# Reshaping a minibinder against a bacterial folate enzyme

The target was 2-amino-4-hydroxy-6-hydroxymethyldihydropteridine pyrophosphokinase, an enzyme of bacterial folate synthesis.

Target sequence: MPQRVLISIGSNLTRRIRRCKDAIEKLGEEEGIEVVRCSSFYETSPWGRKGQPDFINAAAQLETELAPFELLGVLKNIEVELGREEGERWGPRVIDLDIILWEDKIIDNRELKIPHPQMHRRKFVLIPLCEIAPEWVHPVMGKTVKELLKECDDTEEVRKVSGHDT

Starting minibinder, 65 residues: MLTEEEIEEYRRIFEEITEALLEYLSEAFDGSEEDSKLFKYALLFMAKLRKAFRRERRRARRRRR

Structure prediction before any mutation:
């Protein structure tokens, strides 16, 4: 029976939206993974535009039959593949892919923690997740994504990029 | 040339070995930067191996009549 997984997607380099879309496309090409839905793209601008690059963030819900380490490996491989388009083997990351929630699983391994241990403190994670899965319950804190967002005291400004046309 | 069934059998064997390796690396090491790099390399190896077996299975299917 395929299991539902929420991931976070982020990029802070040039062509950030295209890179996020490329990551989603590569995920959908993987055997054993279905991308069920994606959030809008959101821009995070820490204290405006004082020479710091803005981040683009999104979330996706997957259905998968992969084990947690298998999915982690797929995500890390996609990060590597997209990083290589910059011409450097060990250059800066182009994209970050993180596992946030996996059904009601609790995994506390040095190399993989589910739920993601910082998700509840980060509006750039919670806001996209709330768009696509507001009622998903955090298995440790016992609160929905919507409730976690309401309680989050993160002061970062997060704005939807593609929602203005309606 | 291997059959689809033989390719799938090797895939299962390597999957089991790789999963055991990842569990060992995640538990037995002291969490140093070098240990985390080794774990990451093992993850990437597993991801690439999955793709390689998928390609070989498709090639074997095309050869069968």
């Amino acid at each position: 029976m395929p299991q539902r997984v929420l991931i976070s997607i982020g990029s802070n380099l040039t062509r950030r939206i295209r890179r996020c879309k490329d990551a989603i496309e590569k995920l959908g090409e993987e055997e054993g993974i279905e991308v069920v839905r994606c959030s809008s793209f959101y821009e995070t601008s820490p204290w405006g535009r004082k020479g710091q690059p803005d981040f683009i963030n999104a979330a996706a819900q997957l259905e998968t039959e992969l084990a947690p380490f298998e999915l982690l490996g797929v995500l890390k491989n996609i990060e590597v593949e997209l990083g290589r388009e910059e011409g450097e083997r060990w250059g800066p990351r182009v994209i970050d892919l993180d596992i946030i929630l996996w059904e009601d699983k609790i995994i506390d391994n040095r190399e993989l923690k589910i739920p993601h241990p910082q998700m509840h403190r980060r509006k750039f994670v919670l806001i996209p997740l709330c768009e696509i899965a507001p009622e998903w319950v955090h298995p440790v804190m016992g609160k929905t994504v919507k409730e976690l967002l309401k309680e989050c005291d993160d002061t970062e400004e997060v704005r939807k990029v593609s929602g203005h046309d309606t | 040339m291997l059959t689809e069934e033989e390719i799938e059998e090797y895939r299962r064997i390597f999957e089991e070995i790789t999963e055991a390796l990842l569990e060992y690396l995640s538990e037995a090491f002291d969490g140093s930067e070098e240990d985390s790099k080794l774990f990451k390399y093992a993850l990437l190896f597993m991801a690439k191996l999955r793709k390689a077996f998928r390609r070989e299975r498709r090639r074997a299917r095309r050869r069968r009549r």

The site combined a target helix, running roughly from Pro68 to Glu81, with neighbouring stretches at Glu30 to Glu31 and Asn109 to Glu111. It offered the binder's two helices a nonpolar patch around the target's Phe69 and Leu72, with acidic side chains nearby.

Nothing was measured in a lab: every structure and outcome here was computed. Each variant was made from the best binder so far, the working design, and compared with it. All changes were to the binder.

## 1. Positions 44 and 48

With tyrosine in place of Leu44 and serine in place of Lys48, the binder was predicted to bind worse. Tyrosine covered the same target residues as leucine (Lys76, Asn77 and Val80), but the short serine lost lysine's hydrogen bond to Asn77. That loss may have contributed, though contacts also shifted elsewhere.

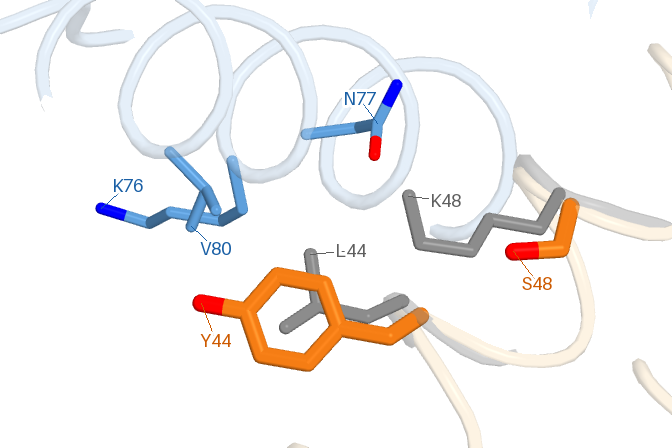
Tyrosine in place of Leu44 and serine in place of Lys48, with old side chains gray, new ones orange, and target Lys76, Asn77 and Val80 blue. In every panel, a dashed line is a polar contact in that particular model; the description keeps to bonds found in a majority of the models.

## 2. Positions 22 and 23

Next came tyrosine in place of Leu22 and valine in place of Glu23, and the result was a far looser binder in the prediction. Leu22 had rested against the target's Phe69. A bulky tyrosine might have crowded that ring, but no reliable complex emerged to check.

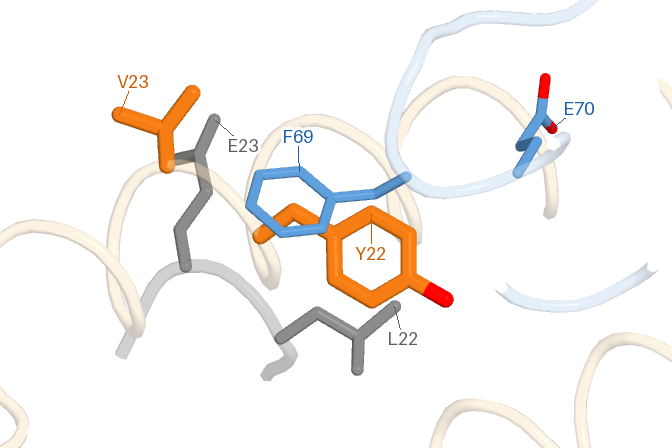
Tyrosine in place of Leu22 and valine in place of Glu23, near target Phe69 and Glu70.

## 3. Positions 15 and 39

Once tyrosine stood in place of Glu15 and glutamine in place of Phe39, binding was expected to fall sharply. The binder could not be placed with confidence. Removing a negative charge near the target's Glu70 looked helpful, but polar glutamine may have been a poor substitute for the ring that lay against target Phe69 and Glu111.

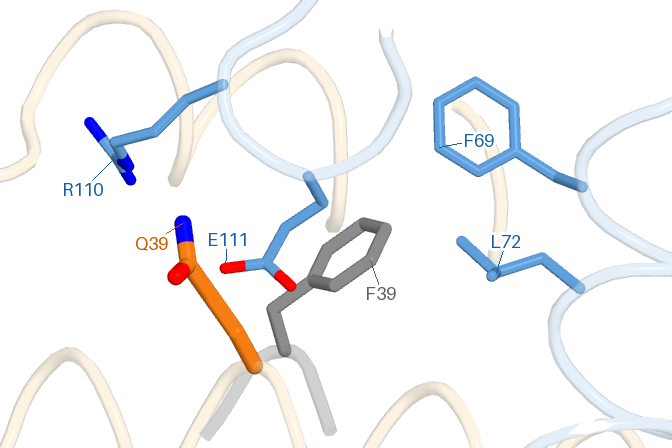
Glutamine in place of Phe39, near target Phe69, Leu72 and Glu111.

## 4. Positions 36, 46 and 54

This variant was built with alanine in place of Ser36, phenylalanine in place of Met46 and lysine in place of Arg54. It was the weaker predicted binder. Position 36 lost its hydrogen bond to target Glu111, position 46 left target Glu70, and position 54 traded packing against target Glu31 for a hydrogen bond to the target's Glu29 backbone. The binder's Glu19 gained contacts with target Ala67, Pro68 and Phe69, apparently too little to compensate.

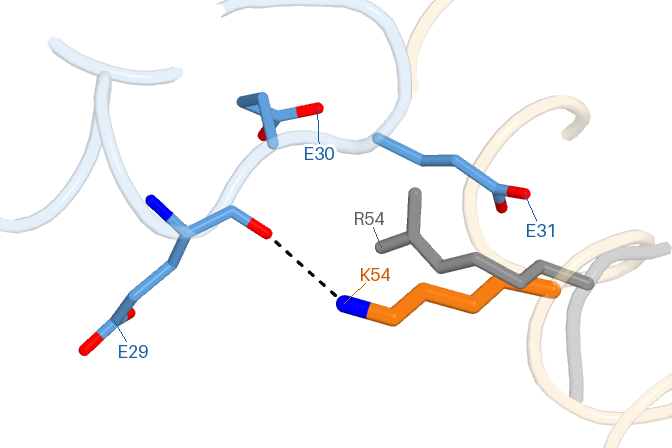
Lysine in place of Arg54, near target Glu29, Glu30 and Glu31.

## 5. Positions 39, 41 and 51

With alanine in place of Phe39, phenylalanine in place of Tyr41 and arginine in place of Lys51, predicted binding was much worse, and the binder's position became uncertain. Tyr41 had made no lasting contact, and arginine kept the charge that had paired Lys51 with target Glu30 and Glu81. Losing the Phe39 ring was therefore the likeliest cause.

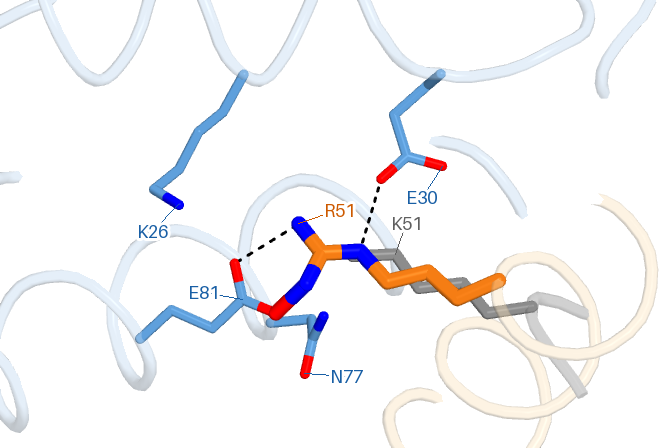
Arginine in place of Lys51, near target Glu30, Asn77 and Glu81.

## 6. Positions 29, 48 and 50

Lysine in place of Phe29, glutamate in place of Lys48 and histidine in place of Arg50 were evaluated together, giving a far looser modelled binder with no dependable structure. Phe29's backbone had bonded to target Arg110, Lys48 to target Asn77, and Arg50 had formed a salt bridge with target Glu30. Stripping positive charge from a helix facing acidic residues plausibly hurt.

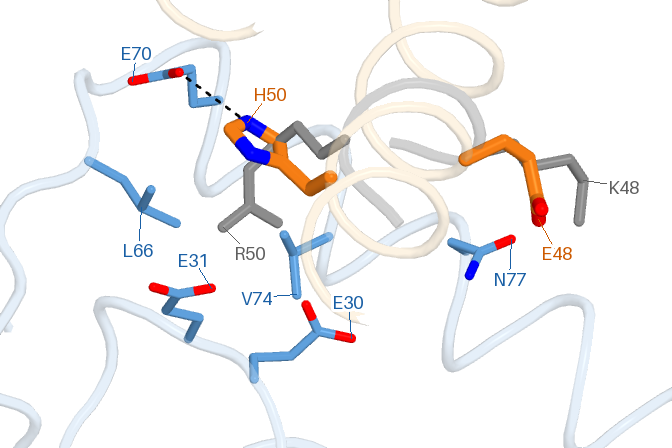
Histidine in place of Arg50 and glutamate in place of Lys48, near target Glu30, Glu31, Glu70 and Asn77.

## 7. Positions 15 and 46

Once alanine stood in place of Glu15 and phenylalanine in place of Met46, binding was expected to increase, and this became the working design. Alanine removed a negative charge beside target Glu70, while position 46 stopped touching that residue. The binder's Glu19 settled against target Ala67 and Pro68 and bonded to the Phe69 backbone.

Variant 4 had shared both Phe46 and those Glu19 contacts, so relief of charge repulsion was an attractive explanation, although Ala15 was never tested alone.

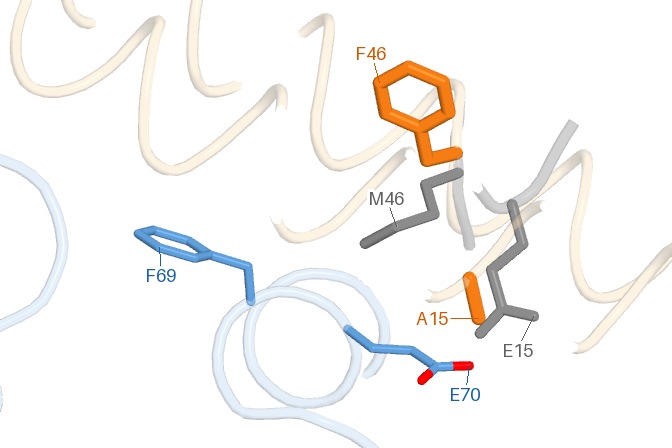
Alanine in place of Glu15 and phenylalanine in place of Met46, near target Phe69 and Glu70.

## 8. Positions 17, 30 and 54

This variant carried serine in place of Ile17, glycine in place of Asp30 and isoleucine in place of Arg54. It was the stronger predicted binder and became the working design. Positions 17 and 30 had little or no target contact before or after. Ile54 still leaned on target Glu31 but gave up a hydrogen bond to the target's Glu29 backbone. Meanwhile, the binder's Arg58 gained a salt bridge with Glu31, and its Lys48 recovered a bond to target Asn77 lost in variant 7. The benefit may thus have been indirect.

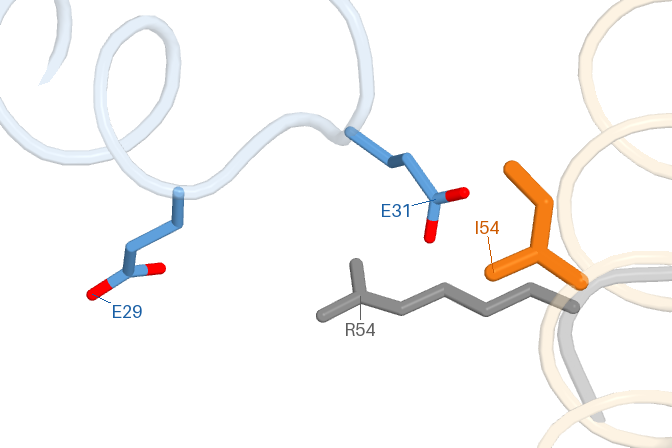
Isoleucine in place of Arg54, near target Glu29 and Glu31.

## 9. Positions 19, 22 and 27

With aspartate in place of Glu19 and isoleucine in place of both Leu22 and Glu27, the binder was predicted to bind far worse. Glu19 had bonded to the backbone of target Phe69 and Glu70, at the start of a helix, where free amide groups welcome a carboxylate. Aspartate, one carbon shorter, lost the Glu70 bond and the packing against Pro68 and Phe69, suggesting that reach mattered. Contacts at positions 22 and 27 looked unchanged.

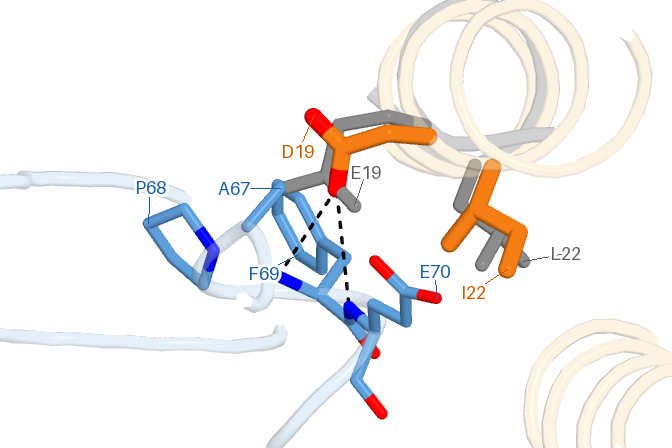
Aspartate in place of Glu19 and isoleucine in place of Leu22, near target Ala67 through Glu70.

## 10. Positions 15, 19 and 39

The next test put serine in place of Ala15, leucine in place of Glu19 and serine in place of Phe39, yielding a much looser computed binder. No trustworthy arrangement was found. Ala15 had only grazed the target, so suspicion fell on leucine, which could not reproduce Glu19's hydrogen bonds, and on the missing Phe39 ring.

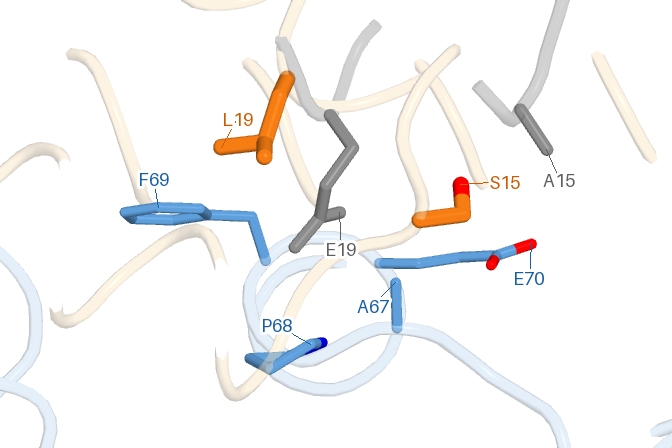
Leucine in place of Glu19 and serine in place of Ala15, overlaid on the earlier design's pose near target Ala67 through Glu70.

## 11. Positions 19, 36 and 54

Once phenylalanine stood in place of both Glu19 and Ile54, with alanine in place of Ser36, expected binding dropped steeply. Phe19 touched target Phe69 but lost glutamate's bonds to the target backbone, while Ala36 lost the bond to target Glu111. Phe54 kept the contact with target Glu31. Nonpolar bulk seemed unable to replace the polar links.

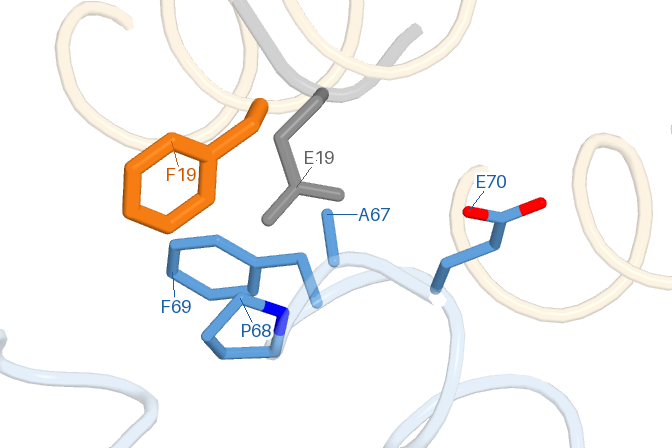
Phenylalanine in place of Glu19, near target Ala67 through Glu70.

## 12. Positions 39 and 48

This variant had lysine in place of Phe39 and threonine in place of Lys48. It was by far the weaker predicted binder, with no convincing fit. Lysine probably brought a charge against the target's nonpolar Phe69, and threonine may have been too short to reach target Asn77.

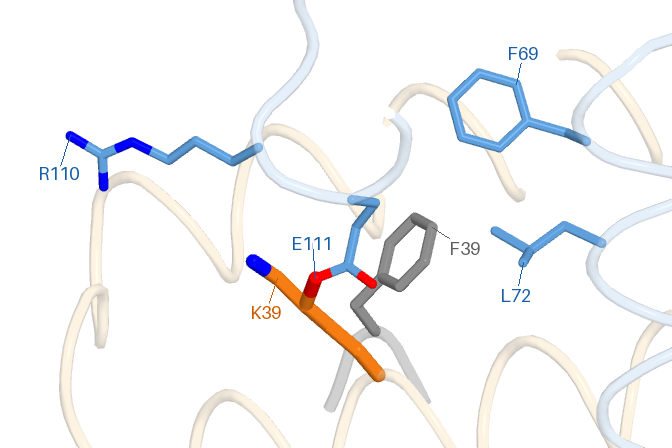
Lysine in place of Phe39, near target Phe69, Leu72 and Glu111.

## 13. Positions 19, 26 and 44

With leucine in place of Glu19, tyrosine in place of Ser26 and aspartate in place of Leu44, modelled binding was far worse and the docking unreliable. Each change offered a possible cause: Glu19's hydrogen bonding group was gone, a large ring replaced a small serine beside target Asn109, and a charge replaced the leucine covering target Val80.

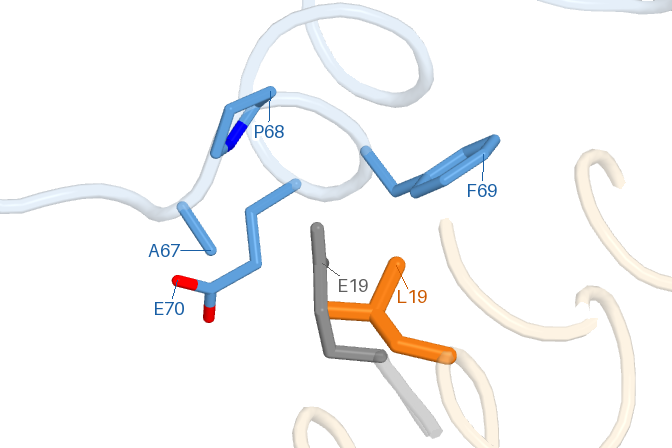
Leucine in place of Glu19, near target Ala67 through Glu70.

## 14. Positions 27 and 43

Aspartate in place of Glu27 and glutamate in place of Leu43 were evaluated next, and the prediction was a much looser binder with no settled position. Glu27 had only brushed the target, whereas Leu43 had nestled against target Leu72, Gly73 and Lys76. Burying a carboxylate there was probably costly.

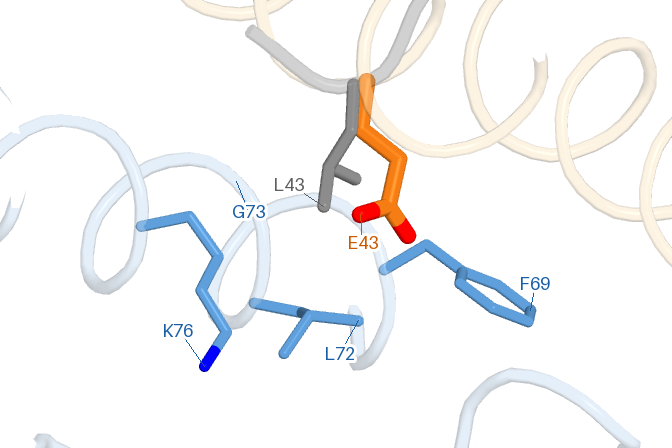
Glutamate in place of Leu43, overlaid on the earlier design's pose near target Leu72, Gly73 and Lys76.

## 15. Positions 27, 36 and 45

Once aspartate stood in place of Glu27, lysine in place of Ser36 and leucine in place of Phe45, binding was expected to rise, making this the working design. Asp27 formed hydrogen bonds with target Asn109 and Arg110, which glutamate had hardly touched. The binder's Ser26 exchanged its Asn109 bond for bonds to the backbone of target Arg110 and Glu111, and also met target Phe69.

This network apparently outweighed the bond to Glu111 lost at position 36, while position 45 remained out of contact. Asp27's presence here also pointed to Glu43 as the problem in variant 14.

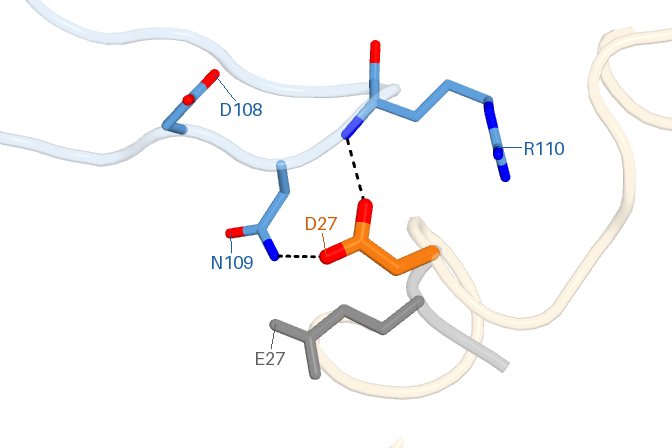
Aspartate in place of Glu27, near target Asp108, Asn109 and Arg110.

## 16. Positions 22 and 40

This variant was built with isoleucine in place of Leu22 and valine in place of Lys40. It was much the weaker binder in the prediction. Ile22 still met target Phe69, and position 40 had no steady contact either way. However, the binder's Ser26 lost its Phe69 contact and its bonds to the target backbone. Both new side chains branch close to the main chain, which helices tend to disfavor, so a subtle distortion was possible.

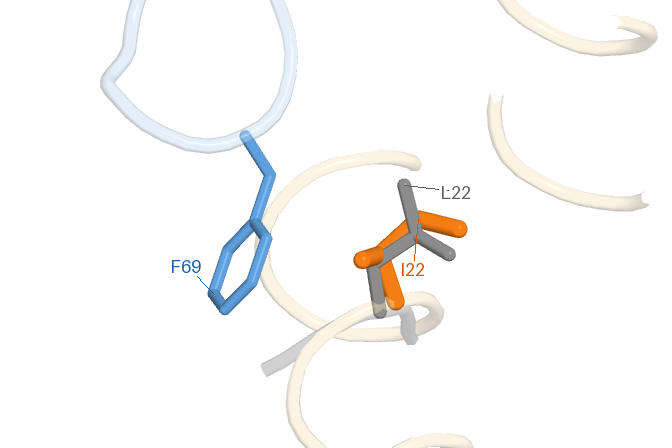
Isoleucine in place of Leu22, near target Phe69.

## 17. Positions 23, 39 and 51

With alanine in place of Glu23, isoleucine in place of Phe39 and arginine in place of Lys51, computed binding was far worse, and no credible complex formed. Glu23 and Phe39 had both touched target Phe69, so smaller replacements may have left it poorly covered. Arg51, only ever tried alongside a Phe39 change, could not be judged separately.

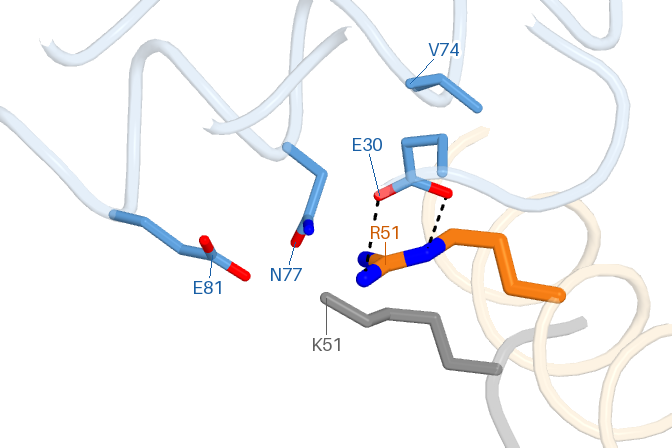
Arginine in place of Lys51, near target Glu30, Asn77 and Glu81.

## 18. Positions 26, 50 and 57

Tyrosine in place of Ser26, leucine in place of Arg50 and asparagine in place of Arg57 produced a far looser predicted binder whose placement was unclear. Arg50 had paired with target Glu30 and Glu70, and Arg57 with target Glu31. Neutral replacements could not make those salt bridges, and tyrosine probably overfilled serine's space.

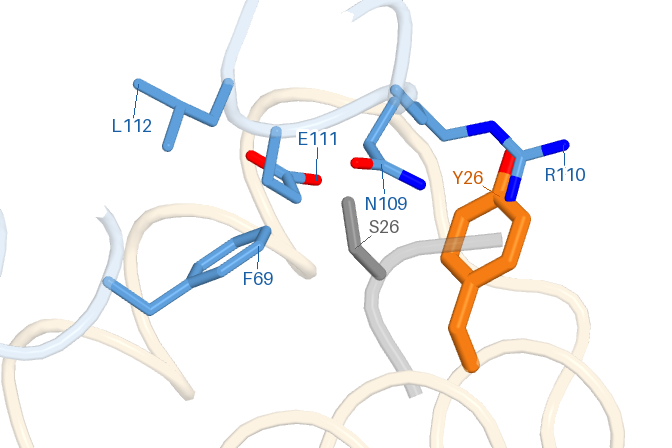
Tyrosine in place of Ser26, overlaid on the earlier design's pose near target Phe69 and Asn109 through Leu112.

## 19. Positions 26, 36 and 47

Once valine stood in place of Ser26 and leucine in place of both Lys36 and Ala47, binding was expected to decrease greatly, and the structure was too uncertain to read. Lys36 had made little contact. More likely causes were the loss of Ser26's hydroxyl and crowding where Ala47 had sat against target Gly73.

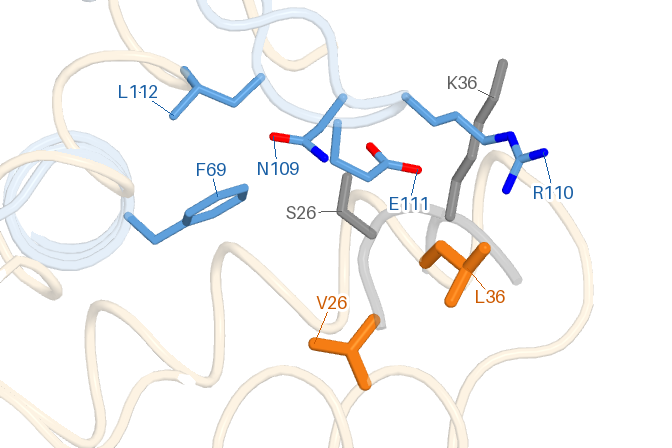
Valine in place of Ser26 and leucine in place of Lys36, overlaid on the earlier design's pose near target Phe69 and Asn109 through Leu112.

## What the predictions favor

Variant 15 was the best design, predicted to bind far better than the start and with a confidently modelled interface. It carried Ala15 and Phe46 from variant 7, Ser17, Gly30 and Ile54 from variant 8, and its own Asp27, Lys36 and Leu45.

Final sequence: MLTEEEIEEYRRIFAESTEALLEYLSDAFGGSEEDKKLFKYALLLFAKLRKAFIRERRRARRRRR

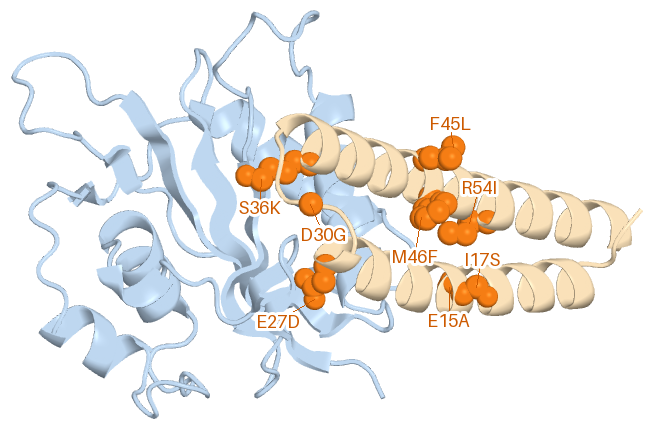
The final complex, with the target pale blue, the binder pale orange and side chains that differ from the start as orange spheres.

Because changes always came in groups, preferences at single positions remain inferences. The predictions favored a nonpolar centre, with the binder's Leu22 and Phe39 against target Phe69, its Leu43 and Leu44 along the target helix, and its small Ala47 opposite target Gly73.

Around that centre, they favored polar side chains of a particular length: Glu19 reaching the start of the target helix, and compact Ser26 and Asp27 bonding to the target's Asn109 to Glu111 stretch. The acidic rim suited a neutral residue at binder position 15 and positive ones at 50, 51, 57 and 58, with Lys48 bonding to target Asn77.

The changes to avoid, by these predictions, were replacing the binder's Phe39, Glu19 or Leu22, even with similar residues, enlarging its Ser26 or Ala47, putting acids at positions 43 or 44, and removing the positive charges that paired with the target's glutamates.